# Reshaping an antibody interface with the copper chaperone PCu(A)C

The target was the copper chaperone PCu(A)C from unclassified Oceanospirillaceae.

Target sequence: MKTKLCLIFSLFCSTYASAGLDIDQGYVRAVPPGKMMSAAFMHLSNNTGQTITLIGGTSPNVKAIEVHNHSMVNGVMKMVRIPGLSIEPGKTVILKPGGLHLMLIGLKRKLNKGESFSFNLQFKNIPAQSIDLPVKSLIAP

Starting antibody Fv, numbered sequentially along each chain: VH: EVQLVESGGGLVQPGGSLRLSCAASEFDFEYSDMSWVRQAPGKGLEWVSVIDPRGSTYYADSVKGRFTISRDNSKNTLYLQMNSLRAEDTGVYYCARESISYLFYWGQGTLVTVSS VL: DIQMTQSPSSLSASVGDRVTITCQASQDVDEYLNWYQQKPGKAPKLLIFDAIHPLTGVPSRFSASGSGTDFTFTISSLQPEDIATYYCHQSYSTTSTFGQGTRLEIK

A model of the two together, with the target as the first chain:
Amino acid sequence: MKTKLCLIFSLFCSTYASAGLDIDQGYVRAVPPGKMMSAAFMHLSNNTGQTITLIGGTSPNVKAIEVHNHSMVNGVMKMVRIPGLSIEPGKTVILKPGGLHLMLIGLKRKLNKGESFSFNLQFKNIPAQSIDLPVKSLIAP
Amino acid sequence: EVQLVESGGGLVQPGGSLRLSCAASEFDFEYSDMSWVRQAPGKGLEWVSVIDPRGSTYYADSVKGRFTISRDNSKNTLYLQMNSLRAEDTGVYYCARESISYLFYWGQGTLVTVSS
Amino acid sequence: DIQMTQSPSSLSASVGDRVTITCQASQDVDEYLNWYQQKPGKAPKLLIFDAIHPLTGVPSRFSASGSGTDFTFTISSLQPEDIATYYCHQSYSTTSTFGQGTRLEIK
Repeated sequence: MKTKLCLIFSLFCSTYASAGLDIDQGYVRAVPPGKMMSAAFMHLSNNTGQTITLIGGTSPNVKAIEVHNHSMVNGVMKMVRIPGLSIEPGKTVILKPGGLHLMLIGLKRKLNKGESFSFNLQFKNIPAQSIDLPVKSLIAP
Repeated sequence: EVQLVESGGGLVQPGGSLRLSCAASEFDFEYSDMSWVRQAPGKGLEWVSVIDPRGSTYYADSVKGRFTISRDNSKNTLYLQMNSLRAEDTGVYYCARESISYLFYWGQGTLVTVSS
Repeated sequence: DIQMTQSPSSLSASVGDRVTITCQASQDVDEYLNWYQQKPGKAPKLLIFDAIHPLTGVPSRFSASGSGTDFTFTISSLQPEDIATYYCHQSYSTTSTFGQGTRLEIK
């Protein structure tokens, strides 16, 4: 019975297999030629039973990848580094233009629309995860 | 609360010089494009100059050869050396930072008056 | 080098009106166009970046559209606190440039 349910259960196995961190709607922002920085955006859904903490990322194509936020404090727009972004069990965190984002610092190559950009997400409490994201213009979803 | 603070403005005679400074709050200053933007009394915004993280500099035609932009990343400070000042250089000079989202964070400005 | 032409230069409208400001670039700037608000006596404030994206906290009545050379900024229902001068700004080139501004007043 379990074996047949597991075969069908690309629908059902979420209750027995620990659901992992789901990353969707991800992309890297295309930037004008010669820019040294860009951003990555995505939806991070924690389907595990534990808090997952994103601390940044790595790639041979950038000097650093950091978590940042844009927020309004007393009428002044600030950009603040977030050393650890916690994603509670069952929650989704949205990295979007003008808000939370992964900052790509010290670009070593052009980010042209239609190409892909690969990097590793780094976490405090789970193994690093490789991702490969399309390079896109910022547009409304 | 204020991330960018300009200083060094004042009254100067035509042909004179001023040096503007912009002190930035700590952030990733060394990775930011830093700009000067000016506004003559009652007029619109005019981009003046930018310096990129590598130290490459660019100028509006109206100031080329007279103004020099520079930065000191160890002090998170942007500078504008203004020489051979003219009456049309009168205005409020804003320090601005371009972030990765192409956001300009602005200082409050410093007034430069070029008058006899 | 890239000239930004903003229309109109000034505008009077009533509270509740839909306000539209246009900006034309002299060459293709892709999506790299920003919209700023400057209230009297204050530094400019970014409202919309990369043609269409409002910053977090910008009221929903502010929107923008366009790409390439033709861009539009809209206030869907004008409020008294929206009295300001509005600027478009291209950030495609390292020699960025501003439109001449649109002064918005209440009738």

All structures and outcomes here were predicted computationally, and none was tested by experiment.

## VH CDR3 and the VL loops

The first candidate combined VH Y102D with VL T56A and came out about level with the starting design in the prediction. VH Tyr102 had rested against target Arg29, Val31, Pro32 and Lys35. Aspartate kept only Arg29 but formed a salt bridge with it, perhaps offsetting the lost packing. VL Ala56 still hydrogen-bonded to target Gly98, through its backbone. The starting sequence remained the working design.

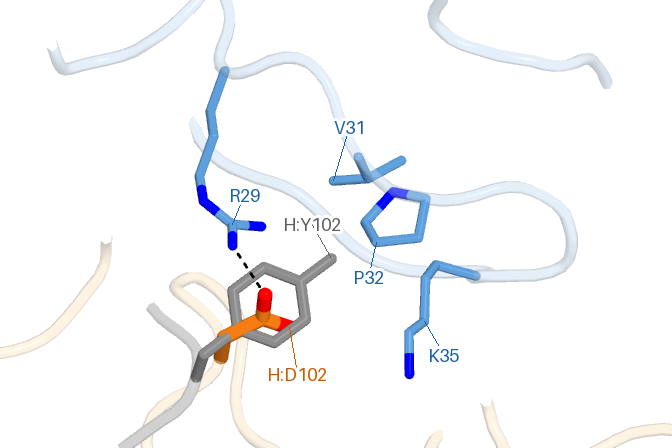
VH Y102D beside target Arg29, Val31, Pro32 and Lys35, with the old side chain gray, the new one orange and target residues blue. Dashes in these pictures mark polar contacts in a single prediction; the text follows the consensus of the predictions, so the two can differ.

VL Y32W with VL H53I left predicted binding essentially unchanged, and neither was kept. Tryptophan lost the tyrosine's hydrogen bond to the backbone of target Ala30 but still covered Val31 and Pro32, suggesting that the ring mattered more than the hydroxyl. VL Ile53 retained target Leu138 while giving up Pro97 and Ile139.

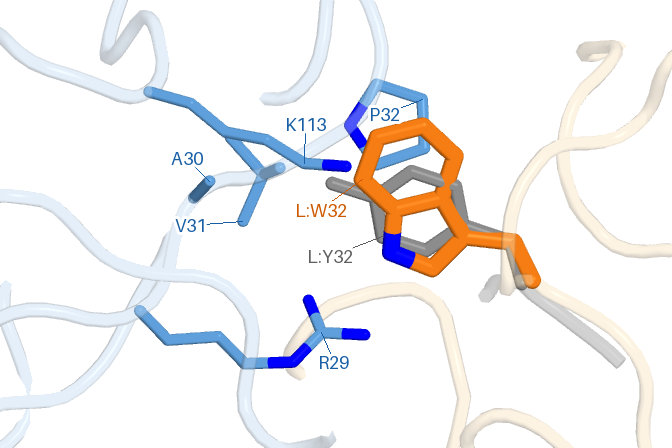
VL Y32W near target Ala30, Val31 and Pro32.

## VH CDR1 and the base of VH CDR3

Pairing VH D28M with VL T56F made no appreciable difference to the prediction. VH Asp28 had touched target Met103, whereas methionine also reached Met37, His68 and Ile105. VL Phe56 lost the hydrogen bond to target Gly98 and only grazed the surface. The effects may have cancelled, and the working design stood.

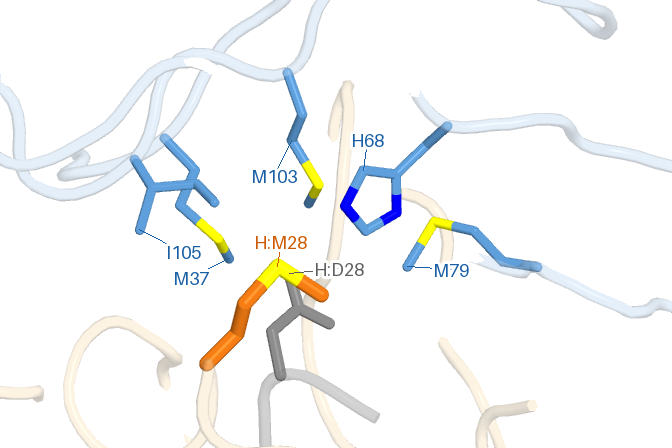
VH D28M among target Met37, His68, Met103 and Ile105.

A candidate carrying VH D28V, VH Y105N and VL Y92R was predicted to bind about as well and was set aside. VH Val28 touched target Ile105 instead of Met103, and VL position 92 stayed peripheral. VH Asn105 abandoned the tyrosine's contacts with target His70 and Met77 through Met79. Possibly in compensation, VH Phe104 met target Met77 and VH Ser101 bonded to target Arg29.

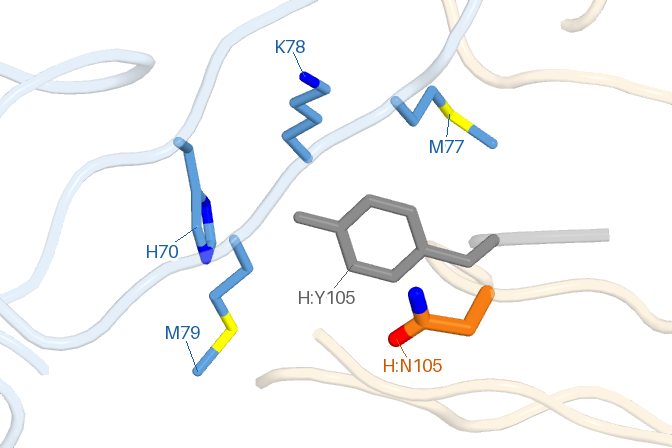
VH Y105N opposite target His70, Met77, Lys78 and Met79.

## Around target Lys35 and Arg29

With VH D33S and VL P54A, the modelled interface improved, and this candidate became the working design. Serine gave up the aspartate's salt bridge to target Lys35, while VL position 54 had no stable contact before or after. Elsewhere, VH Ser101 and VL Tyr32 engaged target Arg29, and VH Phe104 took over target Met77 from VH Tyr105. The replaced residues' own contacts did not explain the gain.

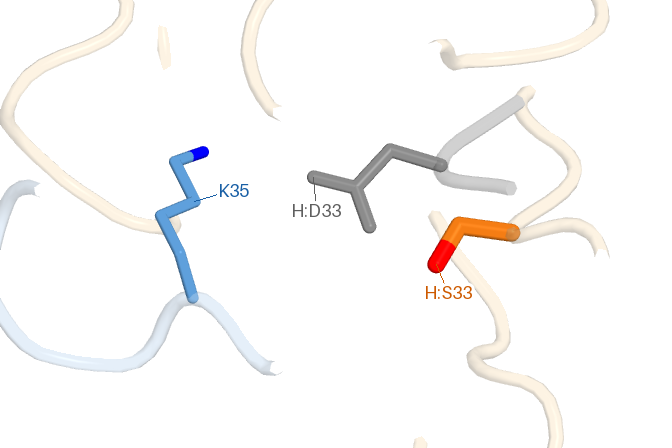
VH D33S next to target Lys35.

Adding VH R54D, VH I100G and VL Y92F was predicted to boost binding, and all were carried into the working design. VH Asp54 lost the arginine's contact with target Met36, and VL Phe92 remained marginal. VH Ile100 had pressed against target Arg29, Met37, Ser38 and Met103, whereas glycine made only glancing contact.

Meanwhile, VH Ser99 gained a backbone hydrogen bond to target Arg29, VH Ser101 met target Pro32, and VH Asp52 formed a salt bridge with target Lys35. Small, flexible glycine may have let the loop settle differently, although its effect was not isolated.

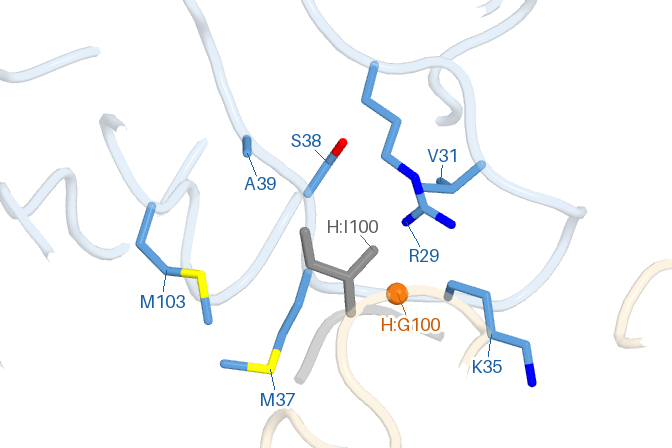
VH I100G near target Arg29, Met37, Ser38 and Met103.

## Charged contacts and their neighbours

VH E98Q, VL E31L and VL I52L together came out far behind the working design in the prediction. Neutral VH Gln98 lost the salt bridge to target Lys35. VL Leu31 lay against target Leu138 and Ile139 but could not reproduce the glutamate's bonds to Lys113 and Ser137. VL Leu52 lost hold of target Ile139. Removing acidic partners from the lysines was a plausible cause.

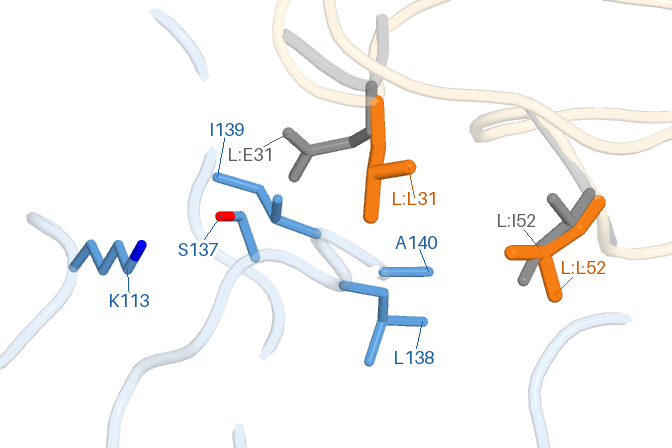
VL E31L and VL I52L beside target Lys113, Ser137, Leu138 and Ile139.

The combination of VH Y31K, VH P53Q and VL D30L was predicted to bind far worse. Previously, VH Tyr31 had contacted target Met36, Lys63, Ile105 and Gly106, VH Pro53 had touched target Met36, and VL Asp30 had paired with target Lys113. The candidate could not be placed reliably, so repulsion between the new lysine and target Lys63 was only a conjecture.

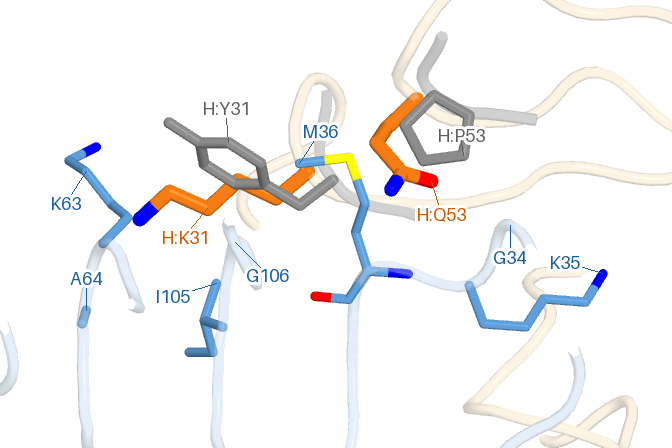
VH Y31K and VH P53Q, overlaid on the working design's pose, near target Met36, Lys63 and Ile105.

## VL positions 32 to 55 and the VH loops

Under VL Y32L, VL F49L and VL L55F, the modelled interface deteriorated sharply. VL Leu32 lost the tyrosine's hold on target Ala30 through Pro32. VL Leu49 kept target Pro97 but lost Gly98, which VL Phe55 picked up. The antibody also shifted, suggesting that the original rings had helped to seat it.

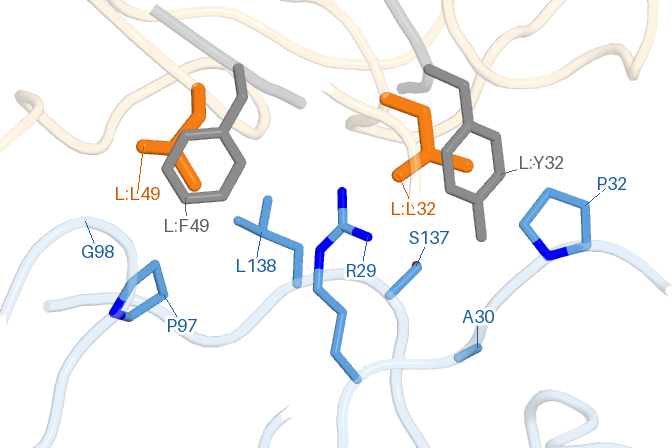
VL Y32L and VL F49L near target Ala30, Pro32, Pro97 and Gly98.

VH D52T, VH G100I and VL H53Y were predicted to diminish binding greatly. VL Tyr53 preserved the histidine's contacts, but VH Thr52 lost the salt bridge to target Lys35. The restored isoleucine regained its packing, while VH Ser99 and VH Tyr102 lost target Arg29. Bulk here seemed to come at its neighbours' expense.

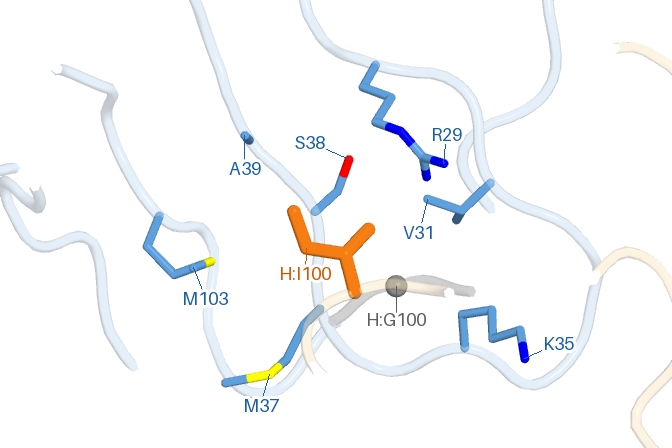
VH G100I among target Arg29, Met37, Ser38 and Met103.

The candidate with VH S32R and VL Y32G fell far behind in the prediction. Arginine lay against target Met37, which serine had only brushed. Glycine, however, left target Ala30 through Pro32 without the tyrosine's contacts, and adjacent VL Glu31 lost its bonds to target Lys113 and Ser137. The missing ring was the likelier cause.

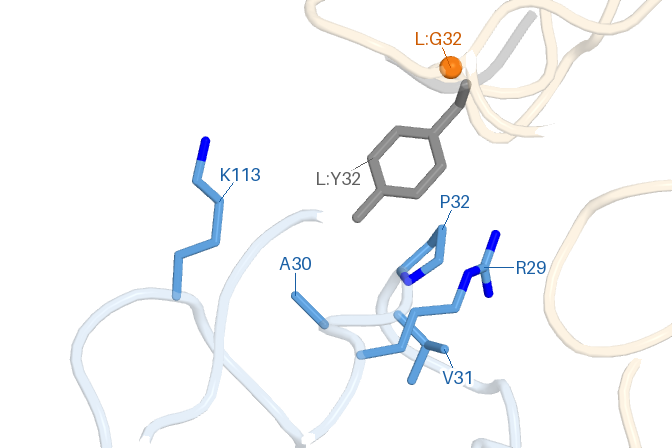
VL Y32G opposite target Ala30, Val31 and Pro32.

Predicted binding with VH S32R, VH D52T and VL Y32L was also much worse. The replacements removed an acidic partner of target Lys35 and the ring over target Val31 and Pro32. No dependable arrangement emerged, so the new contacts were unknown.

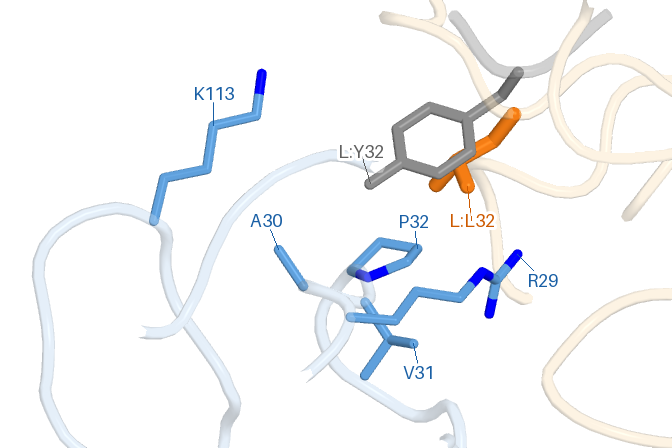
VL Y32L with target Arg29, Ala30, Val31 and Pro32.

Introducing VH G100R, VH Y102L and VL Y32L made the modelled interface deteriorate severely. Arginine reached beyond glycine to target Ser38, Ala39, His70 and Met103. Yet VH Leu102 lost target Arg29, as did VH Ser99 and VH Ser101, and VL Leu32 traded the tyrosine's site for target Leu138. The added reach apparently could not cover these losses.

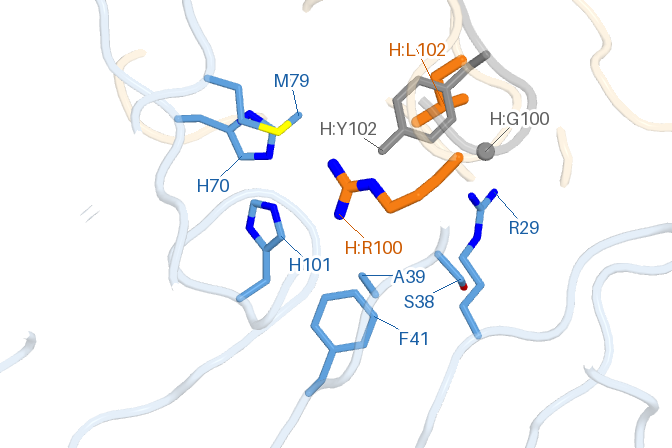
VH G100R and VH Y102L near target Arg29, Ser38, Ala39 and His70.

A candidate bearing VH Y102F, VL E31P and VL Y32S was predicted to bind worse. VH Phe102 still leaned on target Arg29, so the VL replacements were more probably responsible. Proline kept some packing but lost the glutamate's bonds to target Lys113 and Ser137, and serine maintained none of the contacts of VL Tyr32.

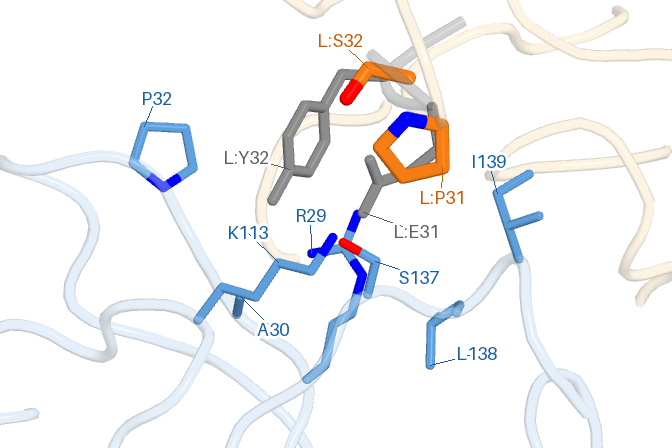
VL E31P and VL Y32S beside target Ala30, Pro32, Lys113 and Ser137.

VH G100Y, VL H53L and VL L55M came out far behind in the prediction. Unlike glycine, tyrosine packed broadly and hydrogen-bonded to target His101, but the links from VH Asp52 to target Lys35 and from VH Ser99 to target Arg29 vanished. VL Leu53 lost target Pro97 and the bond to the Leu138 backbone, while VL Met55 lost target Met77. Bulk at VH position 100 may again have contributed.

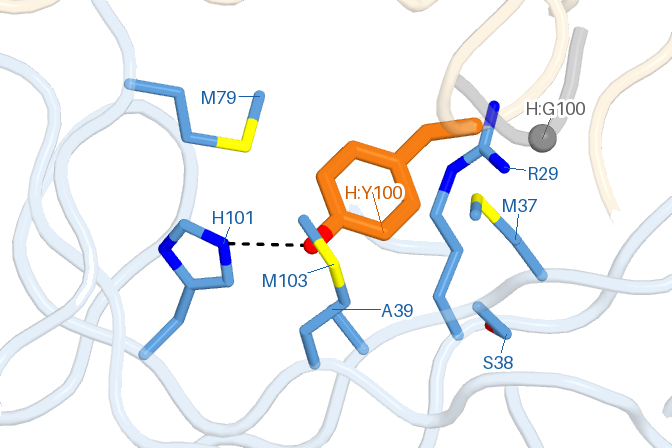
VH G100Y among target Arg29, Met37, Met79, His101 and Met103.

## The whole interface

The best design carried VH D33S, VH R54D, VH I100G, VL P54A and VL Y92F. It was predicted to bind far better than the start, with moderate confidence in its modelled interface.

Its sequence: VH: EVQLVESGGGLVQPGGSLRLSCAASEFDFEYSSMSWVRQAPGKGLEWVSVIDPDGSTYYADSVKGRFTISRDNSKNTLYLQMNSLRAEDTGVYYCARESGSYLFYWGQGTLVTVSS VL: DIQMTQSPSSLSASVGDRVTITCQASQDVDEYLNWYQQKPGKAPKLLIFDAIHALTGVPSRFSASGSGTDFTFTISSLQPEDIATYYCHQSFSTTSTFGQGTRLEIK

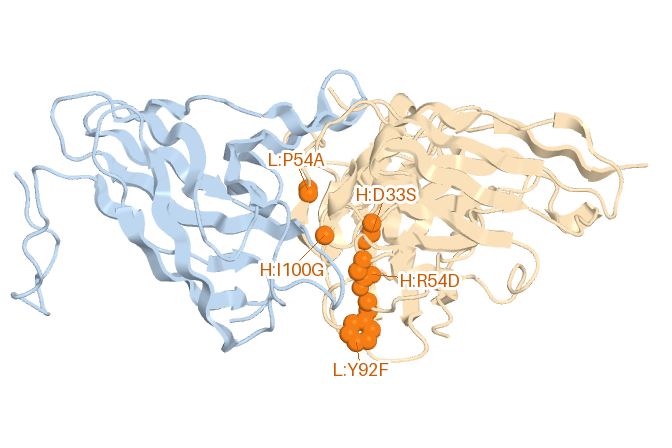
The whole complex, with the target pale blue, the binder pale orange and side chains that differ from the start as orange spheres.

The predictions favored acidic side chains facing the target's positive charges: VH Asp52 and Glu98 at target Lys35, VL Asp30 and Glu31 at target Lys113, and VL Asp50, which was never varied, at target Arg29. They also favored an aromatic ring at VL position 32 over target Val31 and Pro32, and glycine at VH position 100, with its flanking serines bonded to target Arg29. Further packing came from VH Tyr31 near target Ile105, VL Phe49 and His53 at target Pro97, and VH Phe104 and VL Leu55 at target Met77.

The changes to avoid appeared to be neutralizing those acids, removing the ring at VL position 32, and returning bulk to VH position 100, even when that added contacts. Because replacements always came in groups, each preference remained an inference.